Reshaping an antibody against a streptococcal nucleotidyltransferase

An arginine stands out among the lysines and tyrosines of a mostly helical site on the target, a putative nucleotidyltransferase from Streptococcus. The starting binder, an antibody Fv, meets this arginine with both acidic and aromatic side chains.

Target sequence: MLHHYLNTARTQMNKYLSGDKVKPKKYFYALRPILACRWIEKYHSIPPILFDDLVKELLPDEMKEHVSRLLDIKINSPEGMEIEPIKPIQDYILDNIQELDAYIQNVTEEKKEWETLNQFFLEELGHD

Starting design: VH: QVQLQQWGAGLLKPSETLSLTCGVYGEFYSDDSWSWVRQPPGKRLEWIGEIFTKGETEYHPSLKSRVTISLDMSKNQFSLNLTSVTAADTAVYFCARTDDDLDQAFDPWGQGTLVTVSS VL: DIQMTQSPSFVSASVGDRVTITCRASQGIFDELAWYQQKPGKAPKLVIYAADNLQSGVPSRFSGSGSGTEFTLTISSLQPEDFATYYCQHVGPYPSFGQGTKLEIK

Backbone model:
């Protein structure tokens, strides 16, 4: 689950949010999977489907005003309209991708260490 | 309105290179991408890869070592090269627009080209 | 990779029937799902995008619903031109398709 959501967010960022102009809807396509990752990190359960439920539970208070303004722009803008990148949201997305990538790496390394330890004990028992 | 028309050789021997071209008639949008999809006889559709207007590509990992997708903006064309073909590459090949306004659904599609790799 | 599983594999139905086709994703994909209609020897044709949005030019008897892992395509009153194979698709990364549901005349 985490790997797919993180890849979704990374793809949106790299393909649609890294240029001089961006579509407002693409921010939501990056934020939604990031918050889904944060839900799994915190609760170890299937994330809620609704964006509002993810935002209410997981979006930091300092980001809520930025996302609210972004929503107003999206609702009040023609489909396909481009805007200047919104730096606080850009930084939030990039920071979360980096942090979640490190988290996934750490969880994978812990699992690998357990598998190695279990194999060592099984080998010791079989030889003795 | 955008229309796609594709062409290329449909009969290959093993180890040859599959080469298909798709012509784009209508508007190129910077947020769209251009995909190749294949359908082996009687089987499900399989995405091969895509190319963006800036030339960035994404390929399915199972095909990445053999696939090249290219874009020629001067001719409004994009192409598929698949090297070292085998019988497993026999399929109908489609080009398609990955339409950003349709949340990256495929619309429109080319007419399809049957590619047969002889044994 | 996201696995897409359709059910049923075949539907035998009469003109005027209501038909429902189900698609299941191996994990949550929000609303990132499209439905396509394909007739023999033809390219697929987009019917529904983003789970429940009807594509321009598609008759209103088609509708999509669902989110997360379970999705449905419904044809409210089947017409002769609706007999085809239907595919669901997760739009990515990486795009993947269901195995298809063939809708046949009873």
């Amino acid at each position: 689950m985490l790997h797919h959501y993180l890849n979704t967010a990374r793809t949106q960022m790299n393909k649609y949010l890294s240029g001089d102009k961006v579509k407002p809807k693409k921010y939501f396509y990056a934020l939604r999977p990031i918050l889904a990752c944060r839900w799994i990190e915190k609760y170890h359960s299937i994330p809620p489907i609704l964006f509002d439920d993810l935002v209410k539970e997981l979006l930091p208070d300092e980001m809520k005003e930025h996302v609210s303004r972004l929503l107003d722009i999206k609702i009040n803008s023609p489909e396909g309209m481009e805007i200047e990148p919104i730096k606080p949201i850009q930084d939030y997305i990039l920071d979360n991708i980096q942090e979640l990538d490190a988290y996934i790496q750490n969880v994978t390394e812990e699992k690998k260490e357990w598998e190695t330890l279990n194999q060592f004990f099984l080998e010791e028992l079989g030889h003795d | 309105q955008v229309q796609l028309q594709q062409w290329g050789a449909g009969l290959l021997k093993p180890s040859e290179t599959l080469s298909l071209t798709c012509g784009v008639y209508g508007e190129f949008y910077s947020d769209d991408s251009w995909s190749w999809v294949r359908q082996p006889p009687g089987k499900r559709l399989e995405w091969i890869g895509e190319i963006f207007t800036k030339g960035e590509t994404e390929y399915h990992p199972s095909l990445k070592s053999r696939v090249t997708i290219s874009l020629d903006m001067s001719k409004n064309q994009f192409s598929l090269n698949l090297t070292s073909v085998t019988a497993a590459d026999t399929a109908v090949y489609f080009c398609a627009r990955t339409d950003d306004d349709l949340d990256q659904a495929f619309d429109p599609w080319g007419q399809g080209t049957l590619v047969t790799v002889s044994s | 990779d996201i696995q897409m599983t359709q059910s049923p594999s075949f539907v035998s139905a009469s003109v005027g029937d209501r038909v429902t086709i189900t698609c299941r994703a191996s994990q949550g994909i929000f609303d990132e799902l499209a439905w396509y209609q394909q007739k023999p020897g033809k390219a697929p044709k987009l019917v529904i995008y983003a789970a429940d949005n009807l594509q321009s030019g598609v008759p209103s008897r088609f509708s999509g619903s669902g989110s997360g892992t379970e999705f449905t395509l419904t044809i409210s009153s089947l017409q002769p031109e609706d007999f085809a194979t239907y595919y669901c698709q997760h739009v990515g990364p990486y795009p993947s398709f269901g195995q298809g549901t063939k809708l046949e005349i009873k």

Residues are numbered sequentially along each chain, not by an antibody scheme. All structures and outcomes here are computed predictions, untested by experiment.

Q: The first mutant changes heavy-chain F to Y at position 52, in CDR-H2. What happens?

A: Computed binding goes down sharply. The phenylalanine rests against target K15 and Y16, whereas the mutant cannot be placed reliably on the target. The added hydroxyl may be hard to accommodate in this arrangement. The starting design stays.

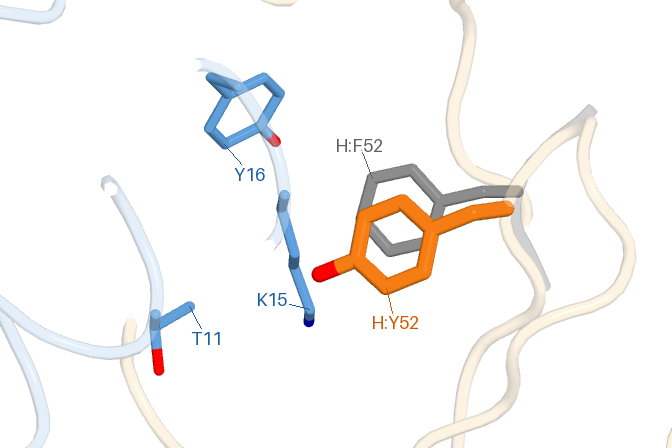
Heavy-chain F (gray) to Y (orange) at position 52, laid onto the earlier pose near target T11, K15 and Y16 (blue). These views use one predicted model apiece and draw its polar contacts as dashes; the discussion ignores those that don't recur across predictions.

Q: What about heavy-chain E to Q at position 58, in the same loop?

A: Predicted affinity is about the same. The glutamate only grazes target K15, and the glutamine hydrogen-bonds to it. The new bond may simply offset a lost charge attraction, and the change is not kept.

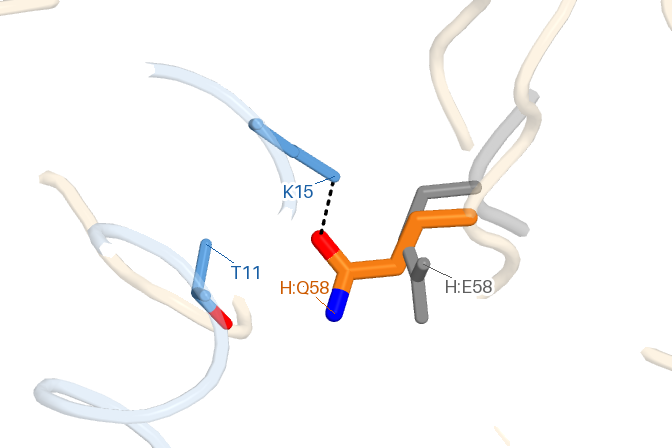
Heavy-chain E to Q at position 58, with target T11 and K15.

Q: How does light-chain G to T at position 28 fare together with E to S at position 32, both in CDR-L1?

A: The pair is expected to hurt and is dropped. The glycine brushes target H4 and Y5, and the glutamate forms a salt bridge with target R32. The mutant's placement is uncertain. Serine cannot replace the charge, a plausible cost, but threonine may also strain the loop.

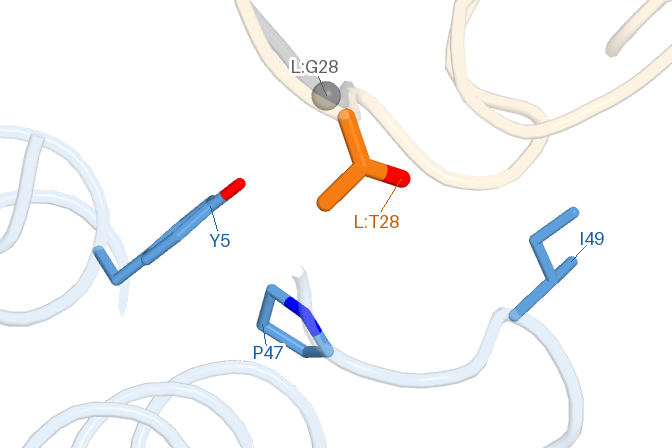
Light-chain G to T at position 28, with target Y5, P47 and I49.

Q: What follows from light-chain P to A at position 93, in CDR-L3?

A: Computed binding is essentially unchanged. Proline sits against target T8, while alanine, in a shifted pose, lightly contacts target H4, N7, T8 and T11. The ring seems dispensable, but the starting design remains the best design so far.

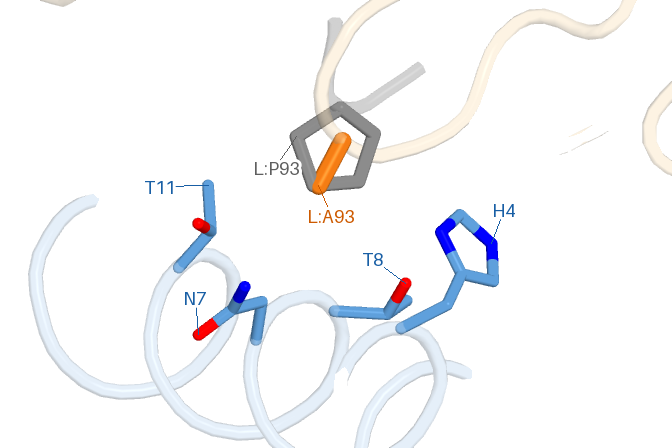
Light-chain P to A at position 93, with target H4, N7, T8 and T11.

Q: And light-chain F to V at position 30, in CDR-L1?

A: This mutant is predicted to bind far worse and is set aside. The phenylalanine lies against target Y5, R32 and P33. With valine no dependable complex emerges, probably because a short, branched side chain cannot span that surface.

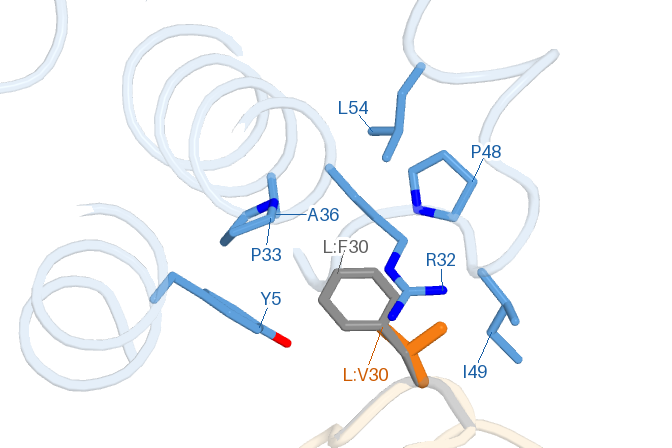
Light-chain F to V at position 30, laid onto the earlier pose near target Y5, R32 and P33.

Q: Suppose heavy-chain F to Y at position 52 accompanies light-chain F to W at position 30. What results?

A: Predicted affinity is higher, and both changes are carried forward. The pose shifts. Tryptophan keeps the contacts with target Y5, R32 and P33, reaches A36 and I49, and hydrogen-bonds to the I49 backbone. Its larger ring offers more surface and an NH donor that phenylalanine lacks. Heavy-chain Y52 leans on target Y16, without the earlier packing against K15. Since tyrosine alone was unfavorable, tryptophan probably drives the gain, though it is never tried alone and the shift may suit the tyrosine.

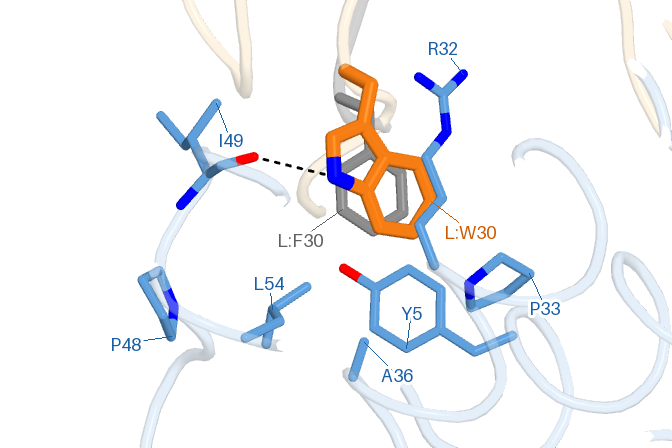
Light-chain F to W at position 30, with target Y5, R32, P33, A36 and I49.

Q: On this design, what does heavy-chain Q to D at position 104, in CDR-H3, do?

A: Computed binding goes up, and the change is kept. Glutamine hydrogen-bonds to target Y16; the shorter aspartate preserves that bond and also packs against the tyrosine. Its negative charge probably suits the nearby target K15 and K26.

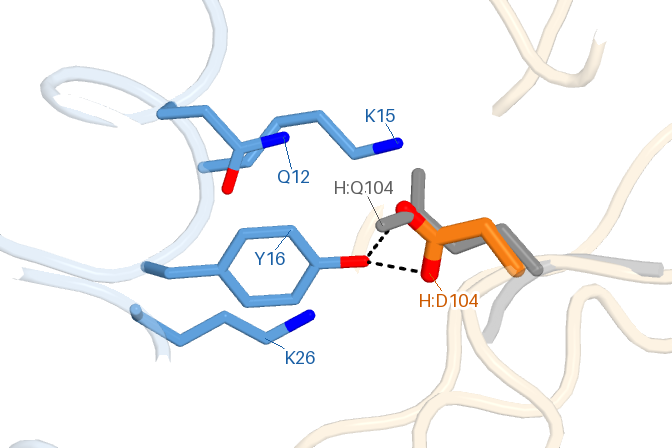
Heavy-chain Q to D at position 104, with target Q12, K15, Y16 and K26.

Q: How does the design respond to light-chain H to Y at position 90, in CDR-L3?

A: The change is computed to be strongly unfavorable and is discarded. The histidine hardly reaches target H4, yet the mutant has no well-defined binding mode. So faint a contact does not explain the loss; the larger ring might disturb the loop.

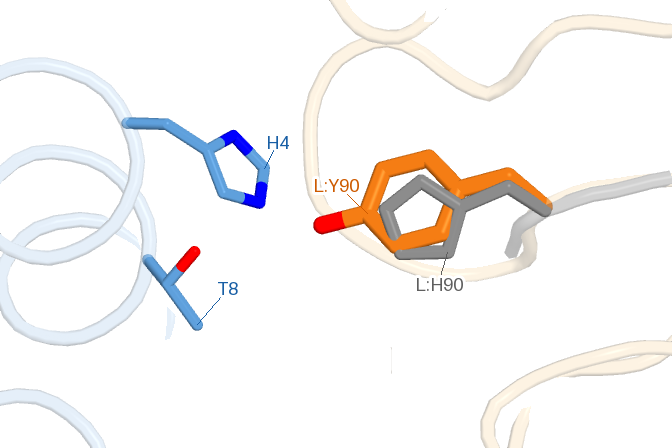
Light-chain H to Y at position 90, laid onto the earlier pose near target H4 and T8.

Q: What comes of heavy-chain Y to V at position 52 plus D to G at position 101, in CDR-H3?

A: Predicted affinity is much lower, so neither is kept. In the best design so far, the tyrosine lies against target K15 and the aspartate forms a salt bridge with target K23. The mutant's position is unresolved. Losing the ring, the charge or both could be responsible.

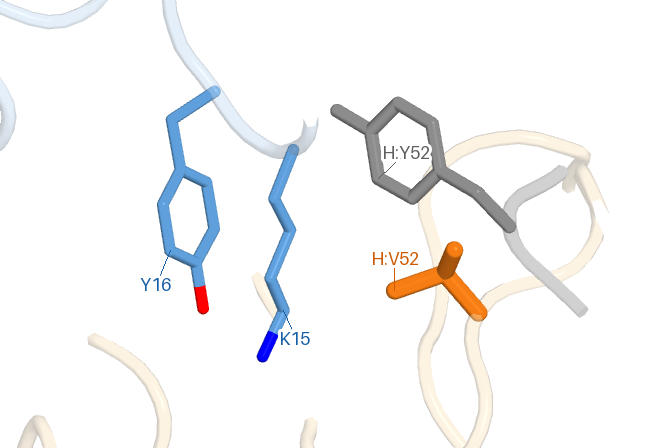
Heavy-chain Y to V at position 52, with target K15 and Y16.

Q: What about heavy-chain D to L at position 101 with light-chain W to E at position 30?

A: Computed binding goes down steeply, and the pair is dropped. Leucine cannot form the salt bridge to target K23. Glutamate might seem a match for target R32, but it lacks the broad ring that covers target Y5, P33, A36 and I49. No reliable complex is predicted, and the effects cannot be separated.

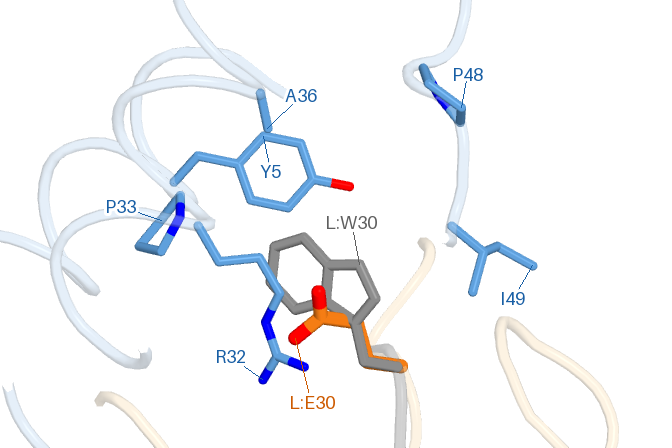
Light-chain W to E at position 30, laid onto the earlier pose near target Y5, R32, P33 and I49.

Q: How does light-chain W to Y at position 30 do alongside H to Q at position 90?

A: The mutant is predicted to bind much worse and is not adopted. Its placement is doubtful. Tyrosine is aromatic but may not reproduce tryptophan's packing or its bond to the target I49 backbone. Replacing the histidine, which only skims target H4, could also contribute.

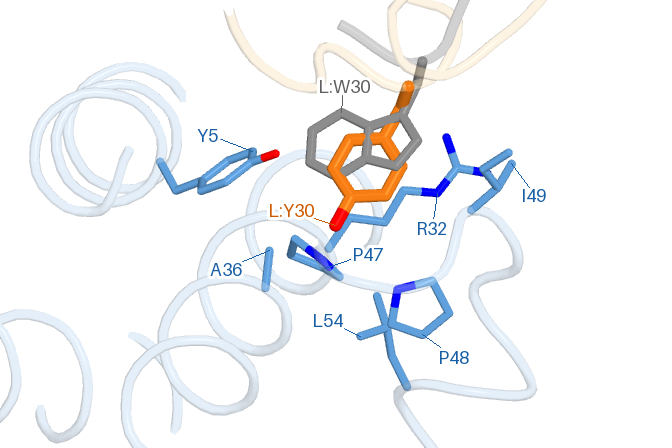
Light-chain W to Y at position 30, with target Y5, R32, A36 and I49.

Q: What if heavy-chain E to I at position 56, in CDR-H2, joins light-chain W to F at position 30?

A: Together they are expected to hurt badly, and both are left behind. The glutamate has only a glancing contact with target N14, whereas phenylalanine gives up the hydrogen bond to target I49. That points toward the light-chain change, but without a trustworthy structure or separate mutants, it remains an inference.

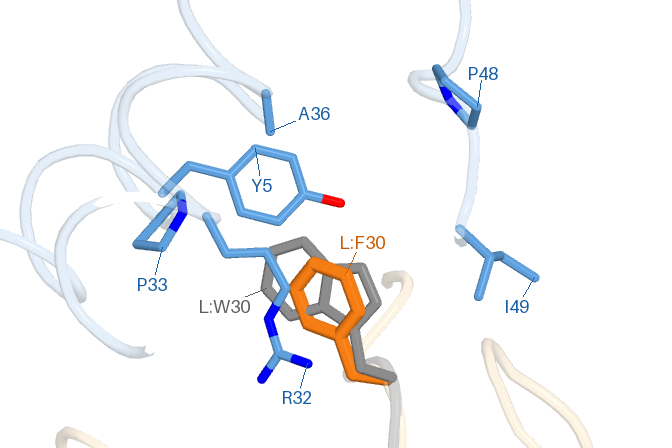
Light-chain W to F at position 30, laid onto the earlier pose near target Y5, R32, P33 and I49.

Q: What does light-chain W to G at position 30 do by itself?

A: Predicted affinity is far lower, so tryptophan stays. Glycine has no side chain to cover the target patch around Y5, R32 and P33 or to bond with I49, and no clear pose forms. This single change shows that the design depends on the tryptophan.

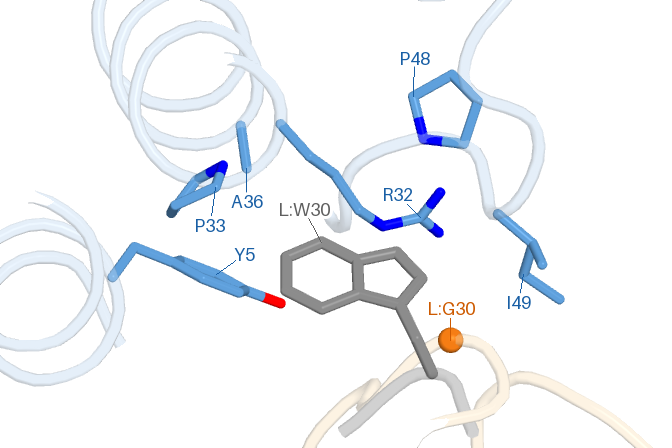
Light-chain W to G at position 30, with target Y5, R32, P33, A36 and I49.

Q: What is the effect of light-chain G to Q at position 92 with P to A at position 93, both in CDR-L3?

A: The pair is computed to be favorable and is carried forward. Glycine makes no lasting target contact, while glutamine hydrogen-bonds to target H4 and rests on T8. Proline here packs against target N7, T8 and T11; alanine keeps N7 and T8 and adds a backbone hydrogen bond to T8, plausibly through the NH that proline lacks. Light-chain W30 loses its packing on target I49 but retains the hydrogen bond. Alanine alone was neutral in the starting design, so the gain may come from glutamine or from the combination.

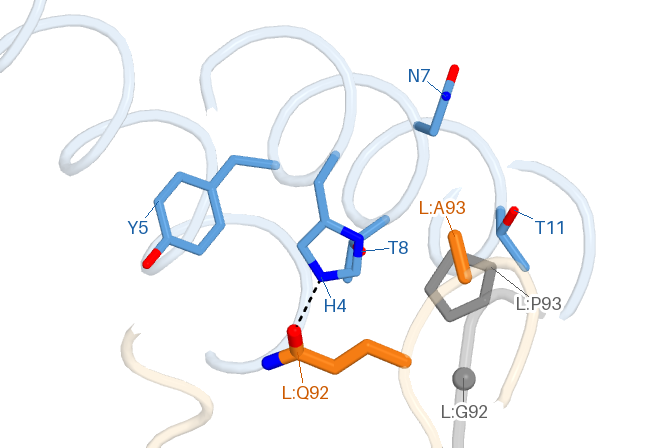
Light-chain G to Q at position 92 and P to A at position 93, with target H4, N7, T8 and T11.

Q: How does light-chain W to F at position 30 fare with V to T at position 91, in CDR-L3?

A: Computed binding goes down a long way, and neither change is kept. The valine has no consistent target contact, while phenylalanine again removes the donor for the target I49 backbone. The mutant cannot be positioned with confidence. Losing tryptophan is the likelier cause, although threonine could alter its own loop.

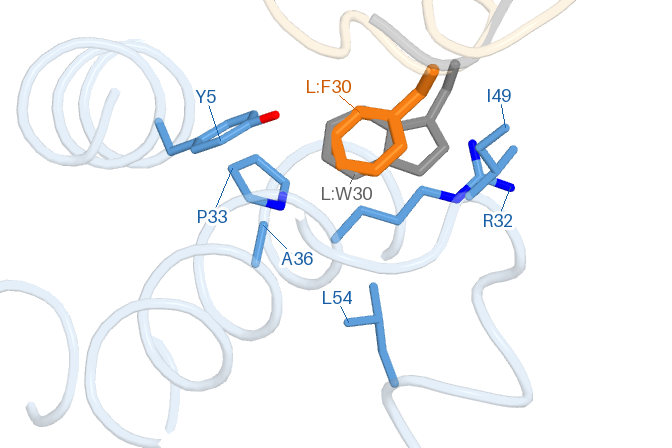
Light-chain W to F at position 30, with target Y5, R32, P33, A36 and I49.

The best design overall carries heavy-chain Y52 and D104 with light-chain W30, Q92 and A93. It is predicted to bind far better than the start, with a confidently modelled interface.

Final design: VH: QVQLQQWGAGLLKPSETLSLTCGVYGEFYSDDSWSWVRQPPGKRLEWIGEIYTKGETEYHPSLKSRVTISLDMSKNQFSLNLTSVTAADTAVYFCARTDDDLDDAFDPWGQGTLVTVSS VL: DIQMTQSPSFVSASVGDRVTITCRASQGIWDELAWYQQKPGKAPKLVIYAADNLQSGVPSRFSGSGSGTEFTLTISSLQPEDFATYYCQHVQAYPSFGQGTKLEIK

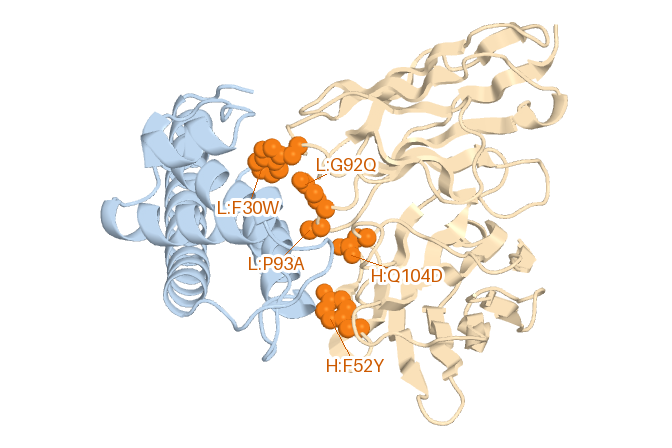
The final complex, with the target pale blue, the binder pale orange and the side chains that differ from the start as orange spheres.

The predictions favor a tryptophan at light-chain position 30, covering target Y5, R32, P33 and A36 and bonding to the I49 backbone, with acidic light-chain D31 and E32 pairing with target R32. They also favor acids facing the target's lysines: heavy-chain E50 and D104 at K15, D100 at K23 and K26, D101 at K23, and D103 at K25. Light-chain Q92 and A93 together supply hydrogen bonds to target H4 and T8. An aromatic ring at heavy-chain position 52 lies against target K15, with tyrosine tolerated only in designs that also carry the tryptophan.

The same predictions argue against shrinking light-chain position 30 or placing tyrosine at light-chain position 90. Removing the salt-bridging acids also looks unfavorable, though that evidence comes only from paired changes.